# Mutating a minibinder against a hemerythrin-like protein

A tryptophan stands out on the helical face of the target, a hemerythrin-like domain-containing protein from Pseudomonadota. It belongs to a hydrophobic patch that adjoins a stretch of charged side chains.

Target sequence: MSDLNVYRNSHAELRQMIDDLNSILTPELLKIRPNAKTAYELLCDLGKKVRSHLADEDRSLYPTLLIHEDPKIKSIAWGFISGEKPLRKIFDDYHKRWLKNCDFKFTDDFLAETHEVFEMVASRIDREEQVLLPKLLEIGVFQETQQSGSPSF

Starting binder sequence: SFVLSEAQKEFLRQLQMMLALQFMEAFRAFRKKNGAGFFEDDDEEGEDNEEDDILMEQARRTFIATADFLRALINN

Predicted structure:
């Protein structure tokens, strides 16, 4: 049985990491080598956090959904599982283009692609919060926490 | 059709869960084989093997059909 707060906290951390990156990802700040190095390290940390977040879902959430009797629930789970491949591809292509050689050529094209990557991460998190997590809660996958959603009666 | 005992139904539910866990582990291993993911690969090409994708899709369909069959047995 899984804990909903683990996933909510992971979502909040991912959003905070994106916010922190947005504050340093300006042309003015990136001209300064130490700022470019910090942005590089934070981008790598974001990728690692996305990977671990998806791995936790793979391990702890999807097996129960895939054997559920309701085919709509199975379809929701498979949609999220299959969506991981194109997300991984985008991160891999982005890393090869901008990060792998450590040359820190952080141009306007880099900034535009970086914002697209951030929007894809945010979109995935939004769909998890709007569709995946509420469905898991509805069917009883998550353990009840002391912060109650239970009827008071 | 045969009527299953509650103990037999519970065994089939446990088998369903074990199959689902094994499928997710195989699927994760398949993804790792075809790419490190998320900023970790210095030597990966990034192009997927079409034949491996077809085999993984066939494995997924077989798993889903098997799990659905076990569900039907449990519900009868």
């Amino acid at each position: 049985m899984s804990d909903l707060n683990v996933y909510r906290n992971s979502h909040a951390e991912l959003r905070q990491m994106i916010d922190d990156l947005n504050s340093i990802l300006t042309p003015e700040l990136l001209k300064i080598r130490p700022n470019a190095k910090t942005a590089y390290e934070l981008l790598c940390d974001l990728g690692k956090k996305v990977r671990s977040h998806l791995a936790d879902e793979d391990r702890s959430l999807y097996p129960t959904l895939l054997i559920h009797e309701d085919p709509k629930i199975k379809s929701i789970a498979w949609g999220f599982i299959s969506g991981e491949k194109p997300l991984r591809k985008i991160f891999d292509d982005y890393h090869k283009r901008w990060l792998k050689n450590c040359d820190f050529k952080f141009t306007d094209d880099f900034l535009a692609e970086t914002h697209e990557v951030f929007e894809m991460v945010a979109s995935r998190i939004d769909r998890e919060e709007q569709v995946l997590l509420p469905k898991l809660l509805e069917i009883g996958v998550f353990q009840e926490t002391q912060q109650s959603g239970s009827p008071s009666f | 059709s045969f009527v299953l005992s509650e103990a037999q139904k519970e065994f089939l539910r446990q088998l369903q869960m074990m199959l689902a866990l094994q499928f997710m582990e195989a699927f994760r291993a398949f993804r790792k084989k075809n790419g490190a993911g998320f900023f970790e690969d210095d030597d990966e090409e990034g192009e997927d093997n079409e034949e491996d994708d077809i085999l993984m899709e066939q494995a997924r369909r077989t798993f889903i059909a098997t799990a659905d069959f076990l569900r039907a047995l449990i519900n009868n």

The 76-residue binder lays two helices across target P63, L66, I67, W78 and I81, while the loop between them reaches target R51 and F91. Each design is compared with the parent sequence, meaning the best one so far. All structures and effects described here are computed predictions, untested by experiment.

## Design 1: M24F, F38V, E44Y

What happens when a helix 1 methionine and two loop residues change together?

Result: Predicted affinity decreases. Binder M24 had nestled among target D58, Y62, P63, L66 and I81, F38 lay against a patch including target V50 and F91, and E44 grazed target K96. The variant cannot be placed reliably, so the responsible mutation is unknown.

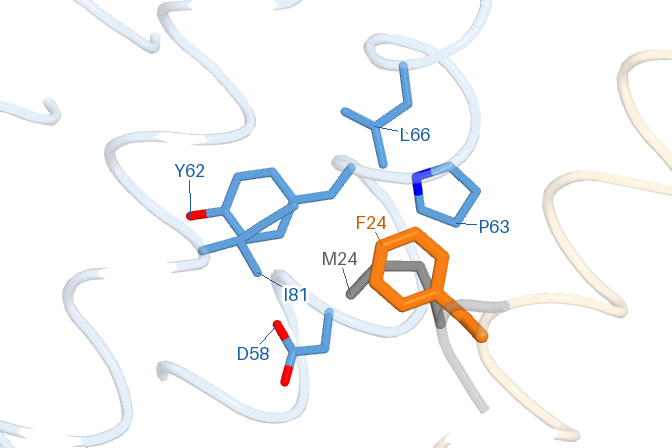
M24F beside target D58, Y62, P63, L66 and I81, with the old side chain gray, the new one orange and target residues blue. In every panel, a dashed line is a polar contact in that particular model; the discussion ignores those that don't recur across predictions.

## Design 2: F23T, F39L, D48A

How does the binder fare with three smaller side chains?

Result: It is expected to be a weaker binder. In the parent sequence, F23 on helix 1 meets target W78, loop residue F39 meets target C44, G47 and H95, and D48 has no lasting partner. Lost aromatic contact may matter, but there is no dependable model of the new complex.

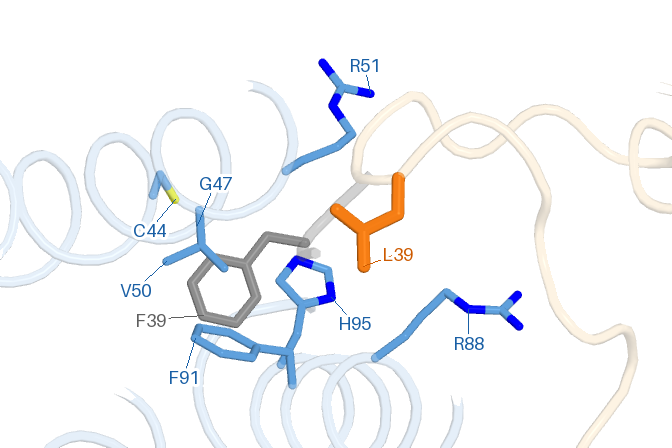
F39L overlaid on the parent pose, near target C44, G47, F91 and H95.

## Design 3: F39N

What does a polar amide do at loop position 39?

Result: The mutation is predicted to be neutral. N39 gives up phenylalanine's contacts with target C44, G47 and H95, and its neighbors lose some too, suggesting that this part of the loop contributes little here.

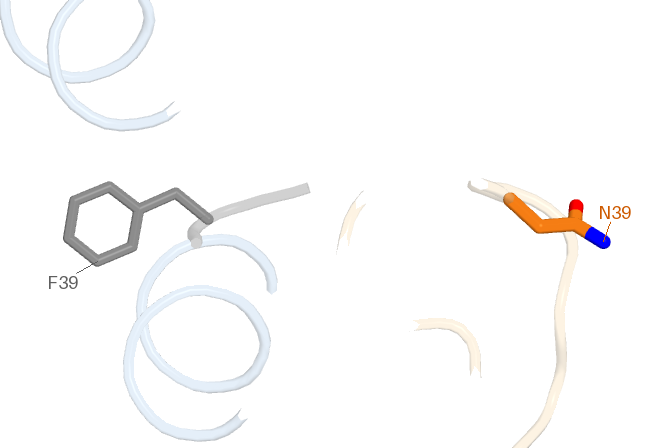
F39N, with the parent binder overlaid on the new pose.

## Design 4: F30Y

Does adding a hydroxyl on helix 1 matter?

Result: Predicted affinity increases greatly, and F30Y enters the parent sequence. F30 had no stable contact, whereas Y30 just reaches target K85. A hydroxyl may suit this charged neighborhood, but so light a touch does not explain the size of the gain, especially as binder E40 loses its salt bridge to target R51.

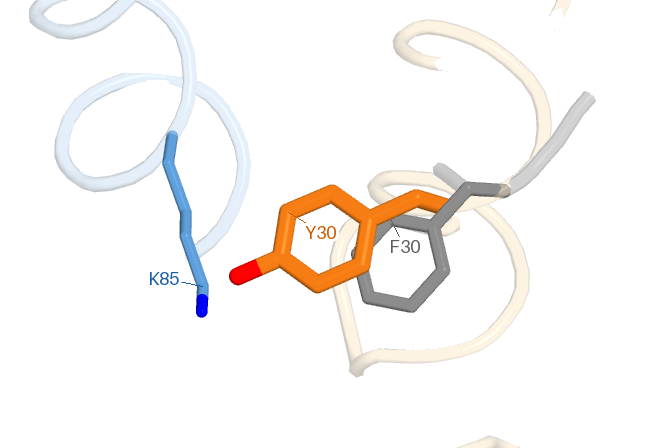
F30Y beside target K85.

## Design 5: F39I, D41S, I64V

What follows from two loop mutations and a shorter side chain on helix 2?

Result: The modelled interface deteriorates. I39 retains contact with target G47, F91 and H95, and position 41 stays unengaged. V64 still brushes target K74 but no longer L66, and binder R71 loses a hydrogen bond to the target H68 backbone. None of these small shifts clearly accounts for the decline.

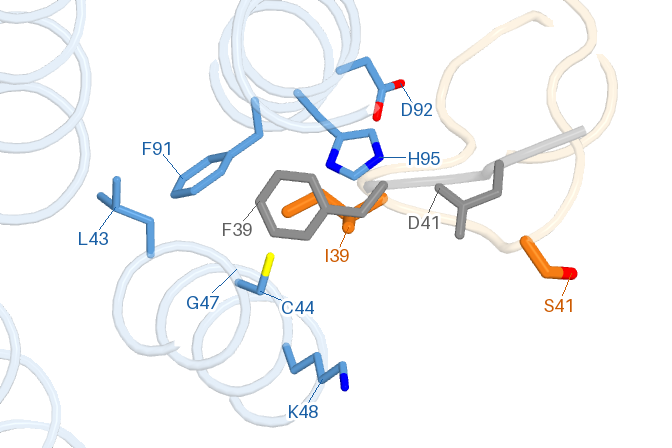
F39I and D41S, with target residues including G47, F91 and H95.

## Design 6: F63D

How does aspartate compare with phenylalanine on helix 2?

Result: F63D is predicted to be strongly deleterious. F63 rested against target L66 and I67, and the variant has no reliable placement. The likely cause is replacing hydrophobic contact with a charge that is costly to bury.

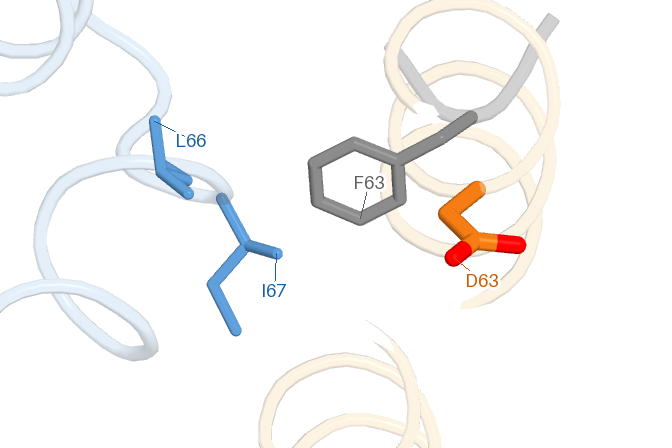
F63D beside target L66 and I67.

## Design 7: A26K, R31L, R71Q

What is the effect of adding a lysine and replacing two arginines?

Result: The combination is computed to be favorable, and all three mutations are carried forward. On helix 1, R31 formed salt bridges with target D58 and E84 but sat near the positive target R88. L31 lies against target K85 and R88, plausibly using their hydrocarbon stems without repulsion. On helix 2, Q71 keeps contact with target E69, shedding both hydrogen bonds to the target backbone and a like-charge approach to target K74. K26, like the alanine before it, has no steady partner. No single mutation can be credited.

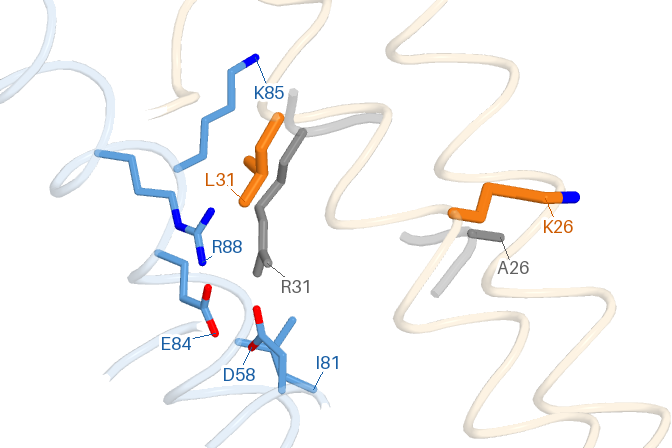
R31L and A26K, with target D58, I81, E84, K85 and R88.

## Design 8: A20L, F39V, D53F

What comes of a nonpolar replacement in each helix and the loop?

Result: Predicted affinity decreases sharply. A20 sat against target P63, F39 against target G47, F91 and H95, and D53 paired with target K85. Crowding at position 20 or loss of the salt bridge could be responsible, though the variant's position is too uncertain to tell.

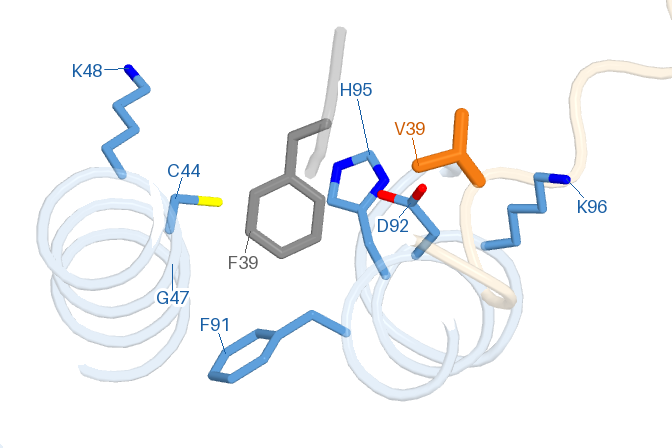
F39V overlaid on the parent pose, near target G47, F91 and H95.

## Design 9: I64E

How does glutamate behave next to the target's tryptophan?

Result: Predicted affinity is essentially unchanged. E64 on helix 2 preserves isoleucine's contact with target W78 and adds a hydrogen bond to it, which may offset the cost of partly shielding a charge from water.

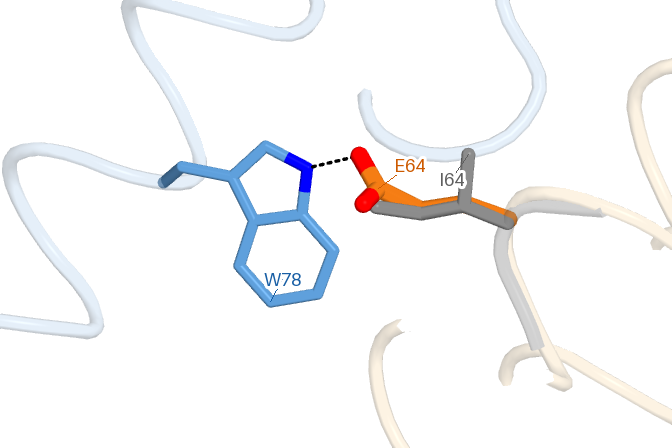
I64E beside target W78.

## Design 10: G35Y

What if a loop glycine acquires an aromatic ring?

Result: The effect is computed to be neutral. G35 only skimmed target D92, while Y35 spreads over target K85, R88 and K89, with a backbone hydrogen bond to R88. Binder Y30 loses its packing against K85, so the new contacts may merely replace old ones.

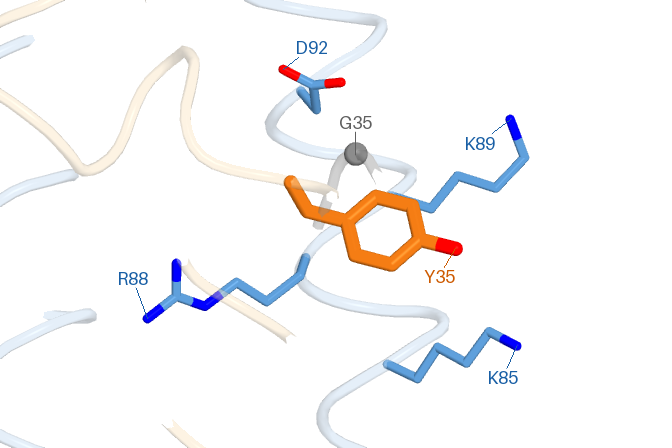
G35Y with target K85, R88, K89 and D92.

## Design 11: L21M, F27H, D48P

How do two helix 1 mutations combine with a loop proline?

Result: The design is expected to bind about as well as the parent sequence. M21 still meets target P63. H27 stays against target I81 and exchanges packing on target E84 for a hydrogen bond. P48 forfeits a salt bridge to target K85, with no net penalty in this combination.

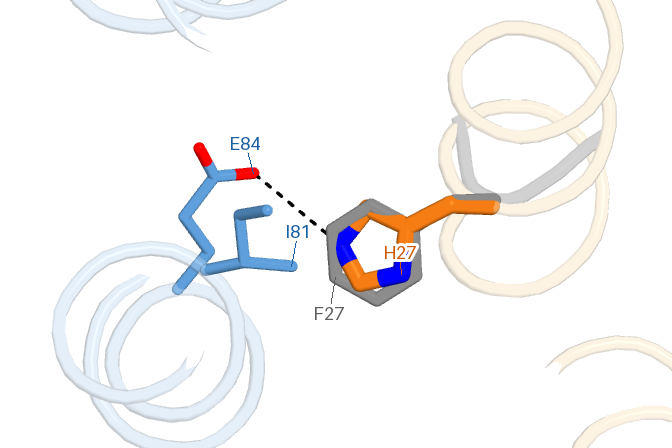
F27H beside target I81 and E84.

## Design 12: M17Y, Y30Q, F38E

What happens when one aromatic ring is added and two are removed?

Result: Together they are predicted to be neutral. Y17 covers target P63, T64 and I67, as methionine did. Q30 loses the hydrogen bond that Y30 now makes with target K85, and E38 leaves the patch around target V50 and F91. Y17 might compensate, but the contacts do not explain the tie.

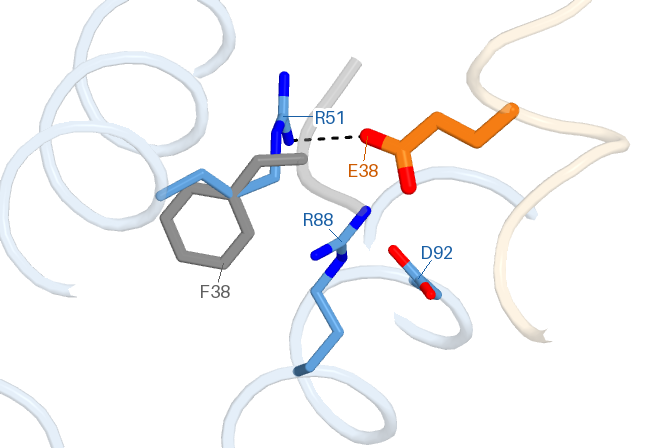
F38E near target R51, R88 and D92, with the parent binder overlaid on the new pose.

## Design 13: F38L

How does leucine compare with phenylalanine at loop position 38?

Result: The modelled interface is neither better nor worse. F38 touched target V50, R51, R88 and F91, while L38 shifts to target G47 and F91 and loses a backbone hydrogen bond to target D92. The loop appears adaptable.

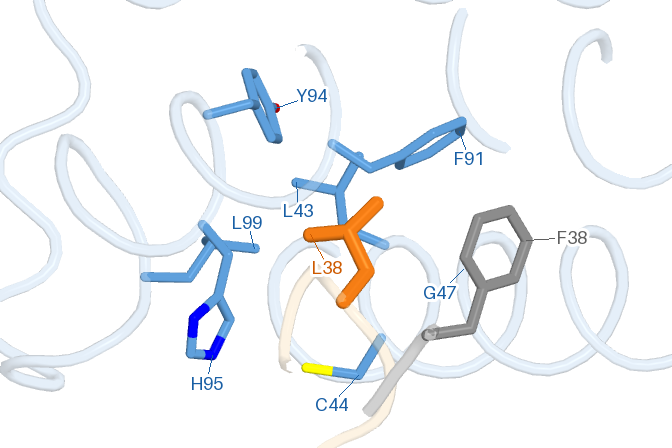
F38L near target G47, F91 and H95, with the parent binder overlaid on the new pose.

## Design 14: R28E

What does a charge reversal on helix 1 do?

Result: Predicted affinity holds roughly steady. R28 lay against target D58 and the like-charged R59. E28 forms a salt bridge with target R88 but sits near the negative D58. This mixed surface seems to offer either charge both attraction and repulsion.

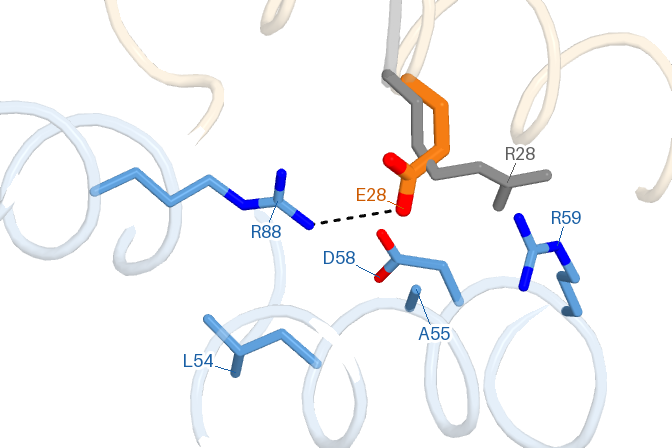
R28E with target L54, A55, D58, R59 and R88.

## Design 15: F38L, D48E, A67V

What happens when F38L comes with a longer loop acid and a helix 2 valine?

Result: The modelled interface improves, and all three mutations join the parent sequence. V67 reaches target I67, where alanine made no steady contact. L38 retains phenylalanine's partners and adds a backbone hydrogen bond to target R51, while E48 trades the salt bridge with target K85 for glancing contacts. Since F38L alone is neutral, valine is a plausible contributor, although no design isolates it.

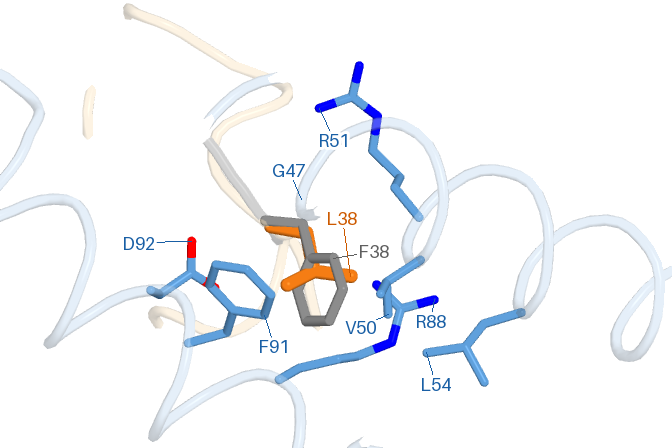
F38L among target V50, R51, R88, F91 and D92.

## Design 16: L21Y, R28G, L31F

How does helix 1 respond to two aromatic rings and a glycine?

Result: This design is expected to be a much weaker binder. Y21 still meets target P63, and F31 adds target E84 to leucine's partners, but G28 loses the salt bridge to target D58. Loop backbone hydrogen bonds to target R88 and D92 also disappear. Glycine may destabilize the helix, or the larger residue at 31 may displace the loop.

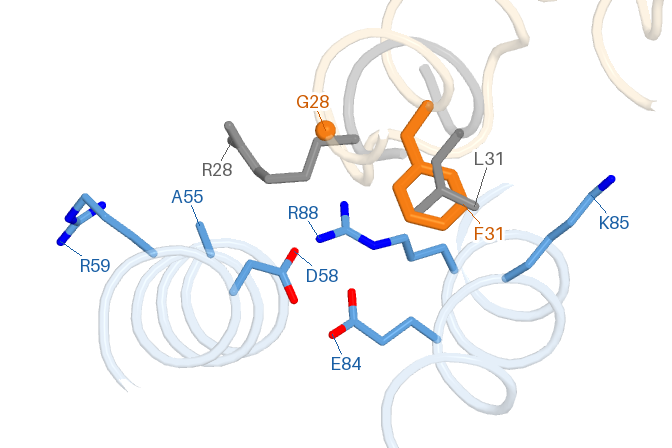
L31F and R28G, with target D58, R59, E84, K85 and R88.

## Design 17: Q16F, R28E, V67W

What if R28E is paired with an aromatic residue on each helix?

Result: The set is computed to be highly unfavorable, and no trustworthy complex emerges. Q16 and V67 both touched target I67, and R28 paired with target D58. Because R28E alone is neutral in an earlier parent sequence, crowding around target I67 is the likelier explanation.

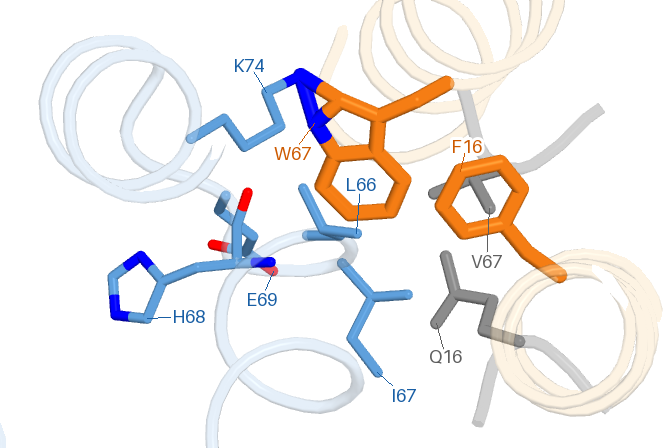
V67W and Q16F, with target L66, I67, H68, E69 and K74.

## What this target wants from a binder

Design 15 is the best overall and is expected to be a far stronger binder than the start. It carries A26K, F30Y, R31L, F38L, D48E, A67V and R71Q.

Final binder sequence: SFVLSEAQKEFLRQLQMMLALQFMEKFRAYLKKNGAGLFEDDDEEGEENEEDDILMEQARRTFIATVDFLQALINN

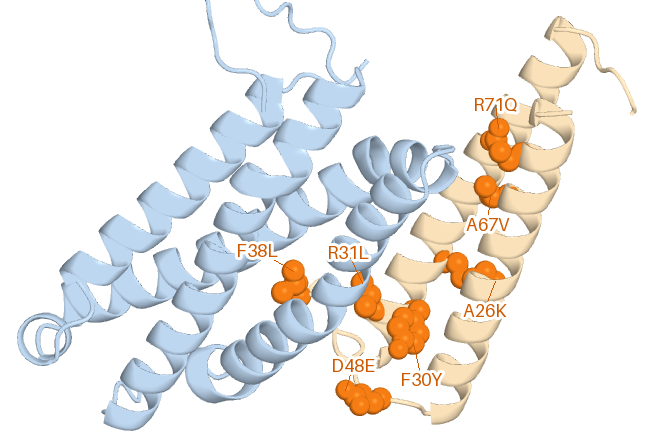
The final complex, with the target pale blue, the binder pale orange and side chains that differ from the start as orange spheres.

The predictions favor close hydrophobic cover over the target's nonpolar patch. Binder M17, A20, L21 and M24 surround target P63; binder F23, F63 and I64 meet target W78; and binder V67 meets target I67. Aspartate at binder position 63 is the clearest thing to avoid. Bulky replacements at 16, 20 and 67 are suspect, though each appears only alongside other mutations.

On the charged stretch, the models favor tyrosine at binder position 30, hydrogen bonded to target K85, and, less certainly, leucine at 31 against target K85 and R88. Binder E25, R28, D53 and D68 form salt bridges with target R59, D58, K85 and K74, respectively. Position 28 accepts either charge, but glycine there combined with aromatic residues at 21 and 31 is disfavored.

The binder loop offers L38 and F39 to target F91 and backbone hydrogen bonds to target R51, R88 and D92. Some polar replacements at 38 and 39 are tolerated, so the predictions suggest more freedom in these side chains than at position 63.